Minibinder swaps against a fungal cyclase-family protein

The target was a cyclase protein from leotiomyceta, a large group of filamentous fungi; the sequence may cover only one domain of it.

Target sequence: MGRTAEDFAKSSHPSGVHHFSAKGIAGRAIFIDWYAWALKNGLSVDGMTNQSVEWAELVQVLEHQNMSPDDFRPGDILIIRFGYIAQYEEMDDSKRDKLNELYKTQKPENIGIRPSEEFLKFLWDKKIAAVGGDSRSFEVWPCQELEWHLHEWLLAGWGMTIGELFDLEALSRIRGVASPPNALAFF

The site centred on a target strand running from Ile25 to Phe31. Around it lay the strand residues Ile77, Ile79, Ala130 and Val131, the helix residues Phe8, Val17, Phe20, Ala170 and Leu171, and a loop from Thr161 to Leu168. Most of this surface was greasy, with charge at Arg28, Glu89, Asp167 and Arg175.

The binder was a 65-residue minibinder. In the starting pose its first strand lay beside the target strand, with backbone hydrogen bonds from Ala7, Leu9, Ile11 and Lys13.

Starting design: GSSGKVAALLIIKAGPDDEVVLLMMREDFDPDDPDDVAELEEIVAAIRKQLGPDTQIVIQLPRRR

A model of the two together, with the target as the first chain:
């Protein structure tokens, strides 16, 4: 019985992040705008497929943002824009309704990060407190790695909170503009 | 004092000098309740007093059912 291990895991778990909506979180996050980078580089993106985003690509996006994995500090939150919300909002009503109907009985494919040993090691070594993204599952769906699923490692192993369906469009716009074009993001 | 309706307050970095504040509101935040809106406005003002009047702030409201 792992009572002592369970007590240690609970006492060492940063900020109680798996109760995110019930407890406030204050901290620092690093935002990786993969979708903006992908479009700028002429990549085809379809957020409603099992398109995989690789950790190596995210490192390239960080470099494009004049950052690197070394900029992460313990307790940081990782937030990734995959473009799912942008593409969902660009769908016509008929296509959006069809997708919503599918989700009543199935779990359609969606874009996300591919789990990899390198990514898991990065999250562990940097003591990342939580991850989040604008897609439905953060990790690519369905999972393409039989040996490990990202949700299993993050939730069951580390108690790490995974945020989904973040609306990152305002963040992406503000990052790319020297001054905001309007006050909507402020009130 | 704690803000009872704020779920998260994050300093978002997307570059070495790129900071934006993300305020995520709890599901019980009501944008039609003037007390909730007044509290949010006080939080925004406090952030700008501490971080500068030009601080960019993104507010994420709870998803409506």
């Amino acid at each position: 019985m792992g009572r002592t291990a369970e007590d240690f895991a609970k006492s060492s778990h940063p900020s109680g992040v798996h109760h995110f909506s019930a407890k406030g979180i204050a901290g620092r996050a690093i935002f990786i705008d993969w979708y903006a980078w992908a479009l700028k580089n002429g990549l085809s993106v379809d957020g409603m497929t099992n398109q995989s985003v690789e950790w190596a690509e995210l490192v390239q996006v960080l470099e494009h943002q004049n950052m690197s994995p070394d900029d992460f500090r313990p307790g940081d939150i990782l937030i990734i824009r995959f473009g799912y919300i942008a593409q969902y909002e660009e769908m016509d009503d008929s296509k959006r309704d069809k997708l919503n109907e599918l989700y009543k009985t199935q779990k359609p494919e969606n874009i996300g990060i591919r789990p990899s040993e390198e990514f898991l090691k990065f999250l562990w070594d940097k003591k990342i407190a939580a991850v989040g993204g604008d897609s439905r599952s953060f990790e690519v769906w369905p999972c393409q790695e039989l040996e490990w699923h990202l949700h299993e490692w993050l939730l069951a192993g580390w108690g790490m909170t995974i945020g989904e369906l973040f609306d990152l469009e305002a963040l992406s716009r503000i990052r790319g503009v020297a001054s905001p074009p309007n006050a909507l993001a402020f009130f | 004092g704690s803000s009872g309706k704020v779920a998260a307050l994050l300093i978002i970095k997307a570059g070495p000098d790129d900071e934006v504040v993300l305020l995520m509101m709890r599901e019980d935040f009501d944008p039609d309740d003037p007390d909730d809106v007044a509290e949010l406005e006080e939080i925004v003002a406090a952030i700008r007093k501490q971080l500068g009047p030009d601080t960019q702030i993104v507010i994420q409201l709870p998803r409506r059912r």

All structures and outcomes here are computed: each effect is a model's score for a predicted interface, and none has been tested in the laboratory. Each step was compared with the reference, meaning the best design so far.

Step 1. The swap was Leu10 to Asn, in the binder's first strand. Predicted binding was greatly reduced, and the reference stayed as it was. Leu10 had rested against the target's Gly27. The model gave no reliable placement for Asn10, so its contacts could not be compared. A likely reason is that a polar amide suited this greasy surface less well than leucine.

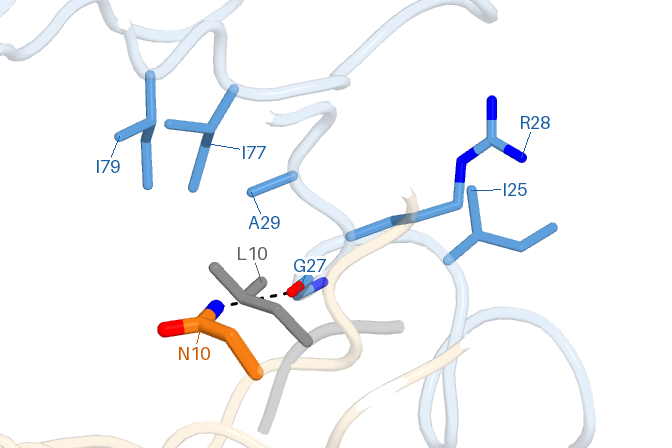
Leu10 to Asn, with the old side chain in gray, the new one in orange and target residues, including Gly27, Ala29 and Ile79, in blue. Here and below, any dashes link polar atoms that lie close in one sampled model; the text goes by what most predictions agree on, which may be fewer bonds.

Step 2. Arg48 to His was a swap in the binder's helix. It scored above the reference and became the new one. Arg48 had only grazed the target's Phe187, whereas His48 sat against Asn182. The whole pose also moved: binder Asp18 formed a salt bridge with target Arg175, and Pro31 met Phe187, while Ala8 lost Ile25 and Lys13 lost Arg28. With so much changing at once, the predicted gain could not be traced to the histidine contact itself.

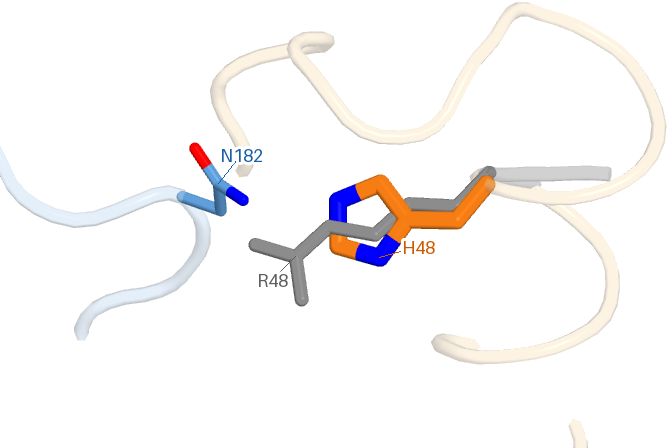
Arg48 to His near target Asn182, with the old binder laid onto the new pose.

Step 3. Next came Ala8 to Trp, in the first strand. Predicted binding was about unchanged, so the reference was kept. Ala8 had scarcely met Ile25; Trp8 covered Ile25, Ala130, Thr161, Gly163 and Phe166 of the target. In exchange, Leu10 left Ala26 and Gly27 for Ala29 and Ile79, and His48 lost Asn182. These losses may have offset the broad aromatic contact.

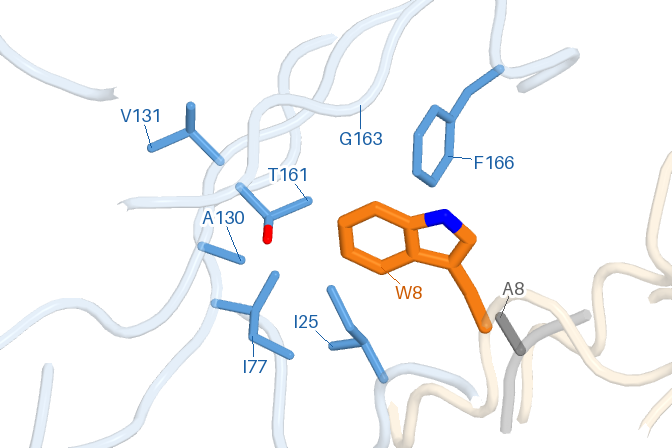
Ala8 to Trp among target residues Ile25, Ala130, Thr161, Gly163 and Phe166.

Step 4. Three swaps were made together: Ala8 to Trp again, Lys13 to Pro, and Val58 to Leu. The trio was expected to enhance affinity and became the reference. Trp8 made the same contacts as in step 3. Pro13 gave up Lys13's backbone hydrogen bonds with Ala29 and Phe31 but rested on Arg28 and Ile30. Leu58, in the third strand, kept Ala170 and Ile174 and exchanged Phe186 for Leu171. Trp8 alone had changed little, so the gain arrived with the other two swaps or with the combination. One possible reason is that Pro13 removed a positive charge from the neighbourhood of Arg28.

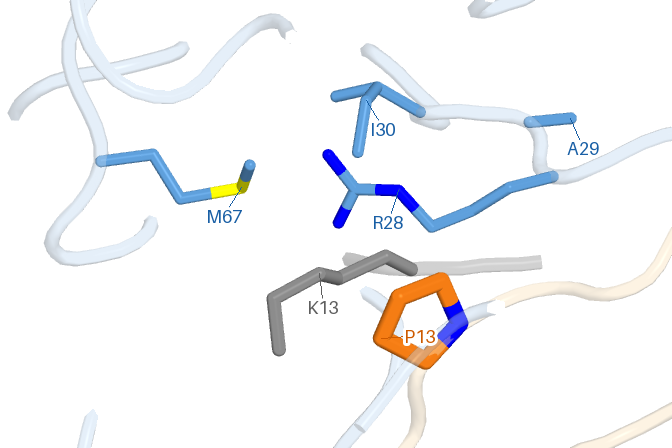
Lys13 to Pro beside target residues Arg28, Ala29, Ile30 and Met67.

Step 5. This step combined Ser3 to Asp, Pro13 to Gln, and Ile43 to Met. The design scored below the reference, which was retained. Gln13 recovered the backbone hydrogen bonds with Ala29 and Phe31 but no longer touched Ile30. Asp3 moved from Lys23 to Thr161, and Met43 stayed on Phe20, although neighbouring Glu42 lost that residue. The regained hydrogen bonds evidently did not make up for the rest, but the three swaps could not be separated.

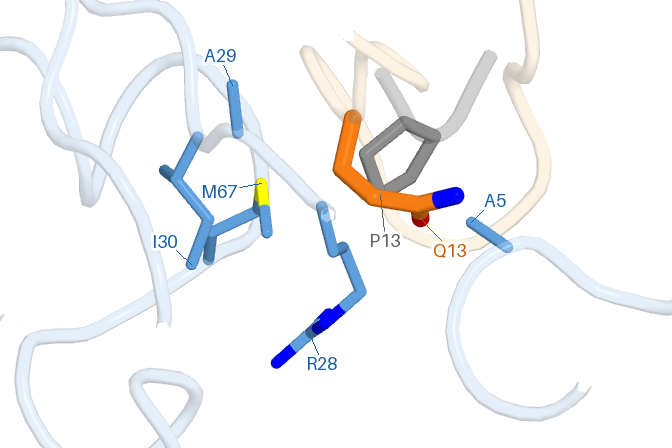
Pro13 to Gln beside target residues Arg28, Ala29, Ile30 and Met67.

Step 6. Pro13 to Tyr, Pro16 to Trp, and Ala46 to Val were tried together. Predicted binding was reduced, and the reference held. On paper the contacts grew: Tyr13 touched Arg28, Ile30 and Met67 and restored the backbone hydrogen bonds, while Trp16 reached Asn66, Asn182 and Leu184. Val46 traded Val17 for Phe20, and Val20 lost Ile174. The contacts do not explain the drop, nor do they show which swap caused it.

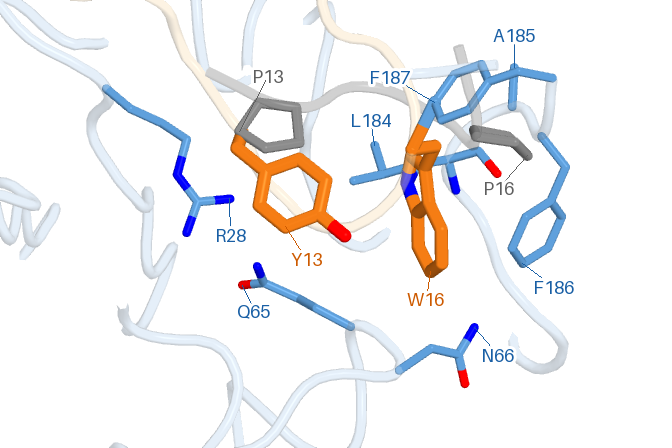
Pro13 to Tyr and Pro16 to Trp near target residues Arg28, Asn66, Leu184 and Phe187.

Step 7. Asp18 to Arg reversed a charge in the second strand. The score was essentially level with the reference, which did not change. The salt bridge to Arg175 seen in step 2 was no longer present, so Asp18 had no steady partner to lose. Arg18 merely brushed Ile174. With so little contact before or after, a small effect was unsurprising.

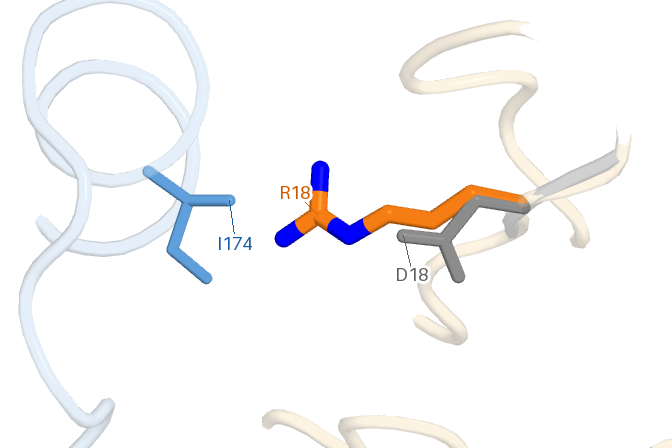
Asp18 to Arg near target Ile174.

Step 8. Arg63 to Glu reversed another charge, this time in the binder's C-terminal loop. Predicted binding was about the same, and the reference stayed. Arg63 had formed salt bridges with Glu89 and Asp167 of the target; Glu63, carrying the same charge as those residues, had no steady contact. The model seemed to give this surface ion pair little weight.

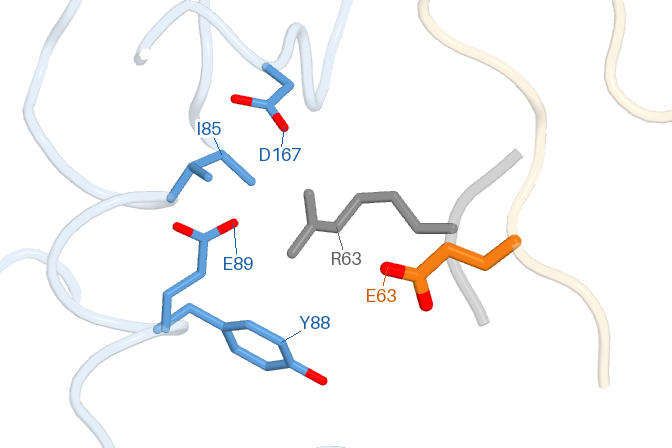
Arg63 to Glu near target residues Glu89 and Asp167.

Step 9. Val20 to Phe was combined with Lys49 to His and Arg65 to Glu. The trio was expected to reduce affinity, so the reference remained. Phe20, in the second strand, kept Ile174 and added Leu171. Residue 49 had no steady contact in either form, and Glu65 lost only a faint touch on Asn100. The listed contacts do not account for the result, and no single swap can be blamed.

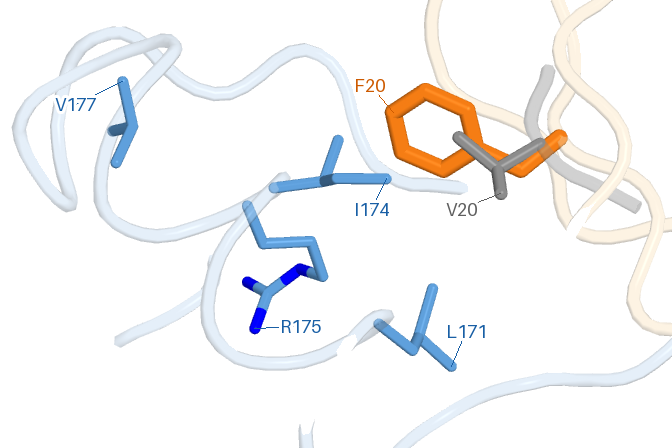
Val20 to Phe near target residues Leu171, Ile174 and Arg175.

Step 10. The swap was Ile12 to Arg, in the first strand. It scored far below the reference, which was left in place. Ile12 had nestled against the target's Ala29, Ile79 and Leu171, while Arg12 had no dependable placement. A charged side chain probably fitted poorly where isoleucine had met only nonpolar neighbours.

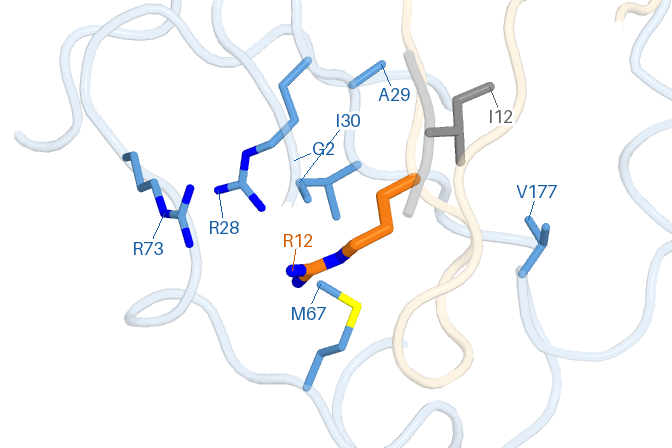
Ile12 to Arg, laid onto the earlier pose, near target residues Arg28, Ala29, Ile30 and Arg73.

Step 11. Ala14 to Leu enlarged a side chain at the end of the first strand. It left predicted binding about where it was, and the reference did not change. Ala14 had lightly touched Arg175, Gly176 and Val177; Leu14 settled on Arg175. Meanwhile Pro13 lost Ile30 and Val20 lost Ile174, which may have cancelled any benefit from the extra bulk.

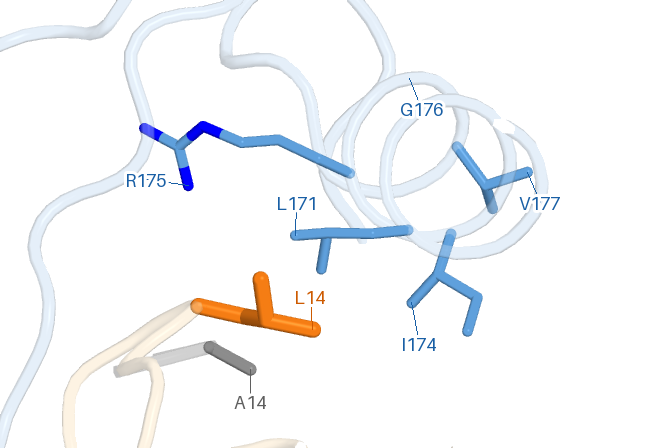
Ala14 to Leu near target residues Arg175, Gly176 and Val177.

Step 12. Trp8 to Asn, Glu19 to Pro, and Gln50 to Glu were made together. Predicted binding fell sharply, and the reference was kept. Asn8's side chain made a hydrogen bond to the backbone of Ile25 and still met Phe166, but the contacts with Ala130, Thr161 and Gly163 disappeared. Ala7 also lost its backbone pairing with Ile25. Replacing a large aromatic with a small polar residue may have contributed, though the other two swaps could have as well.

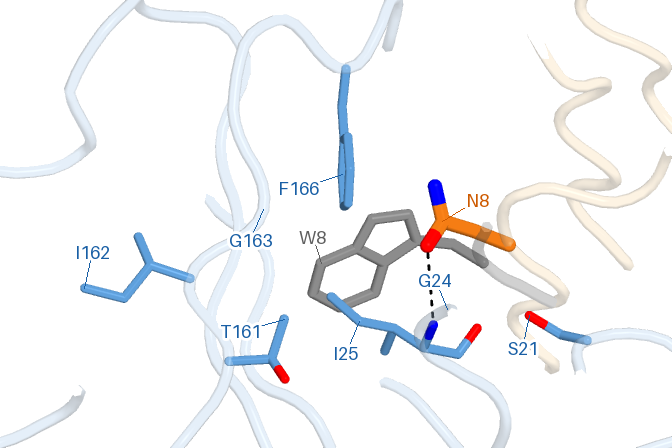
Trp8 to Asn among target residues Ile25, Thr161, Gly163 and Phe166.

Step 13. Leu9 to Ile exchanged one greasy side chain for another of equal size. The score matched the reference closely, and nothing was carried forward. Both residues kept the backbone hydrogen bonds with Ile25 and Gly27 and the contact with Ala26. Only Pro13's touch on Ile30 was lost. Similar size and polarity plausibly explain the similar score.

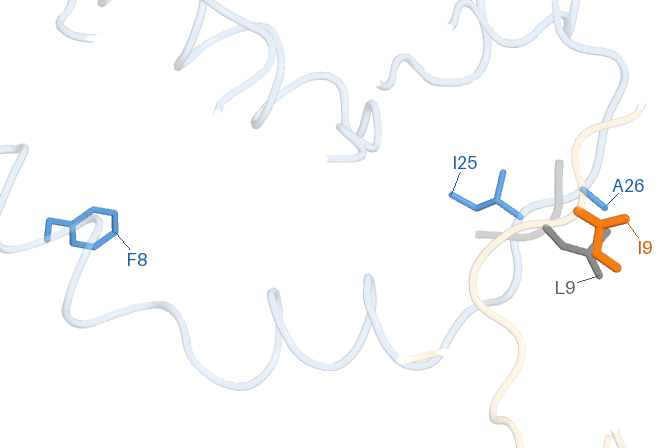
Leu9 to Ile near target residues Phe8, Ile25 and Ala26.

Step 14. Leu58 to Ile was a comparable exchange in the third strand. Again predicted binding was practically unchanged, and the reference stood. Ile58 met the same three target residues, Ala170, Leu171 and Ile174, as expected for a side chain of the same size and greasiness.

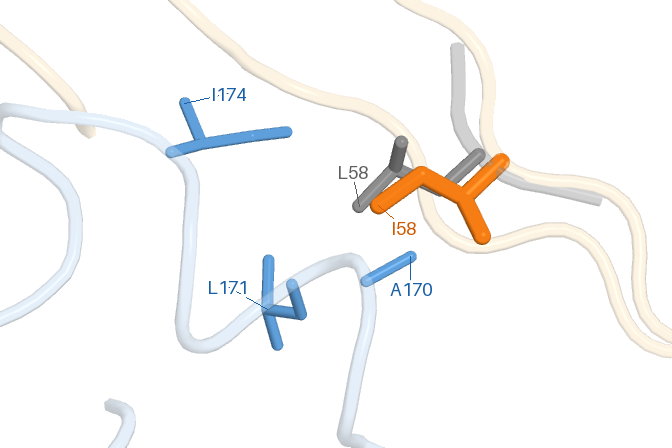
Leu58 to Ile against target residues Ala170, Leu171 and Ile174.

Step 15. Ile12 to Trp placed a large aromatic in the first strand. Predicted binding was greatly reduced, and the reference was retained. Trp12 touched more residues than Ile12, adding Ile30, Phe31 and Arg175, but it lost Ile79 and the pose shifted. The tryptophan was probably too large for this position.

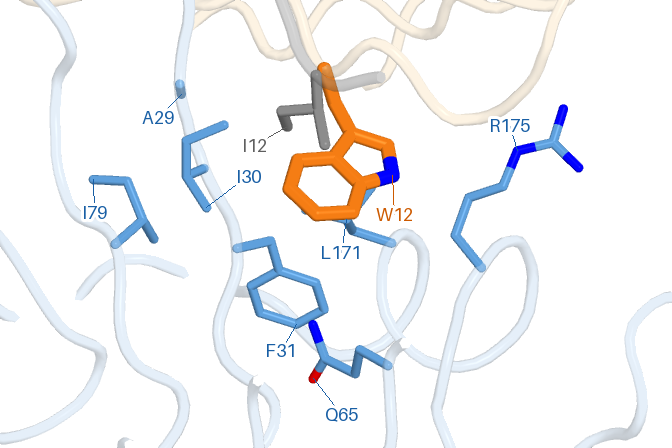
Ile12 to Trp near target residues Ala29, Phe31, Ile79 and Leu171.

The best design was therefore the one from step 4, carrying Trp8, Pro13, His48 and Leu58. It scored far above the starting design, and its interface was predicted with confidence.

Final design: GSSGKVAWLLIIPAGPDDEVVLLMMREDFDPDDPDDVAELEEIVAAIHKQLGPDTQILIQLPRRR

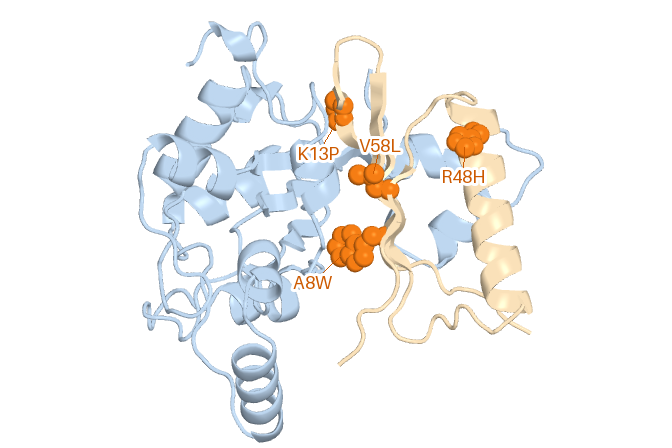
The whole final complex, with the target in pale blue, the binder in pale orange and the changed side chains as orange spheres.

What this target wants from a binder

The predictions favored a first strand that paired with target residues 25 to 29 and carried greasy side chains. Position 12 was the most demanding: it favored isoleucine, with both arginine and tryptophan far worse. Position 10 favored leucine over asparagine, though only that one alternative was tried. At position 9, leucine and isoleucine served equally well.

Position 8 accepted tryptophan, which covered the 161 to 166 loop but added little by itself; asparagine appeared only in a much weaker trio. Position 13 leaned toward proline over lysine, glutamine and tyrosine, but always alongside other swaps. Its contact with Ile30 seemed dispensable, since several designs lost it without a change in score.

Position 58 suited leucine or isoleucine against Ala170, Leu171 and Ile174. Histidine was favored over arginine at position 48, yet its contact with Asn182 did not persist, so the reason remains open. Positions 14, 18 and 63 tolerated their single swaps, and the salt bridges from Arg63 appeared optional.

The predictions advise against polar or charged residues at the greasy centre of the first strand, and against assuming that a larger side chain or a longer list of contacts will mean stronger binding.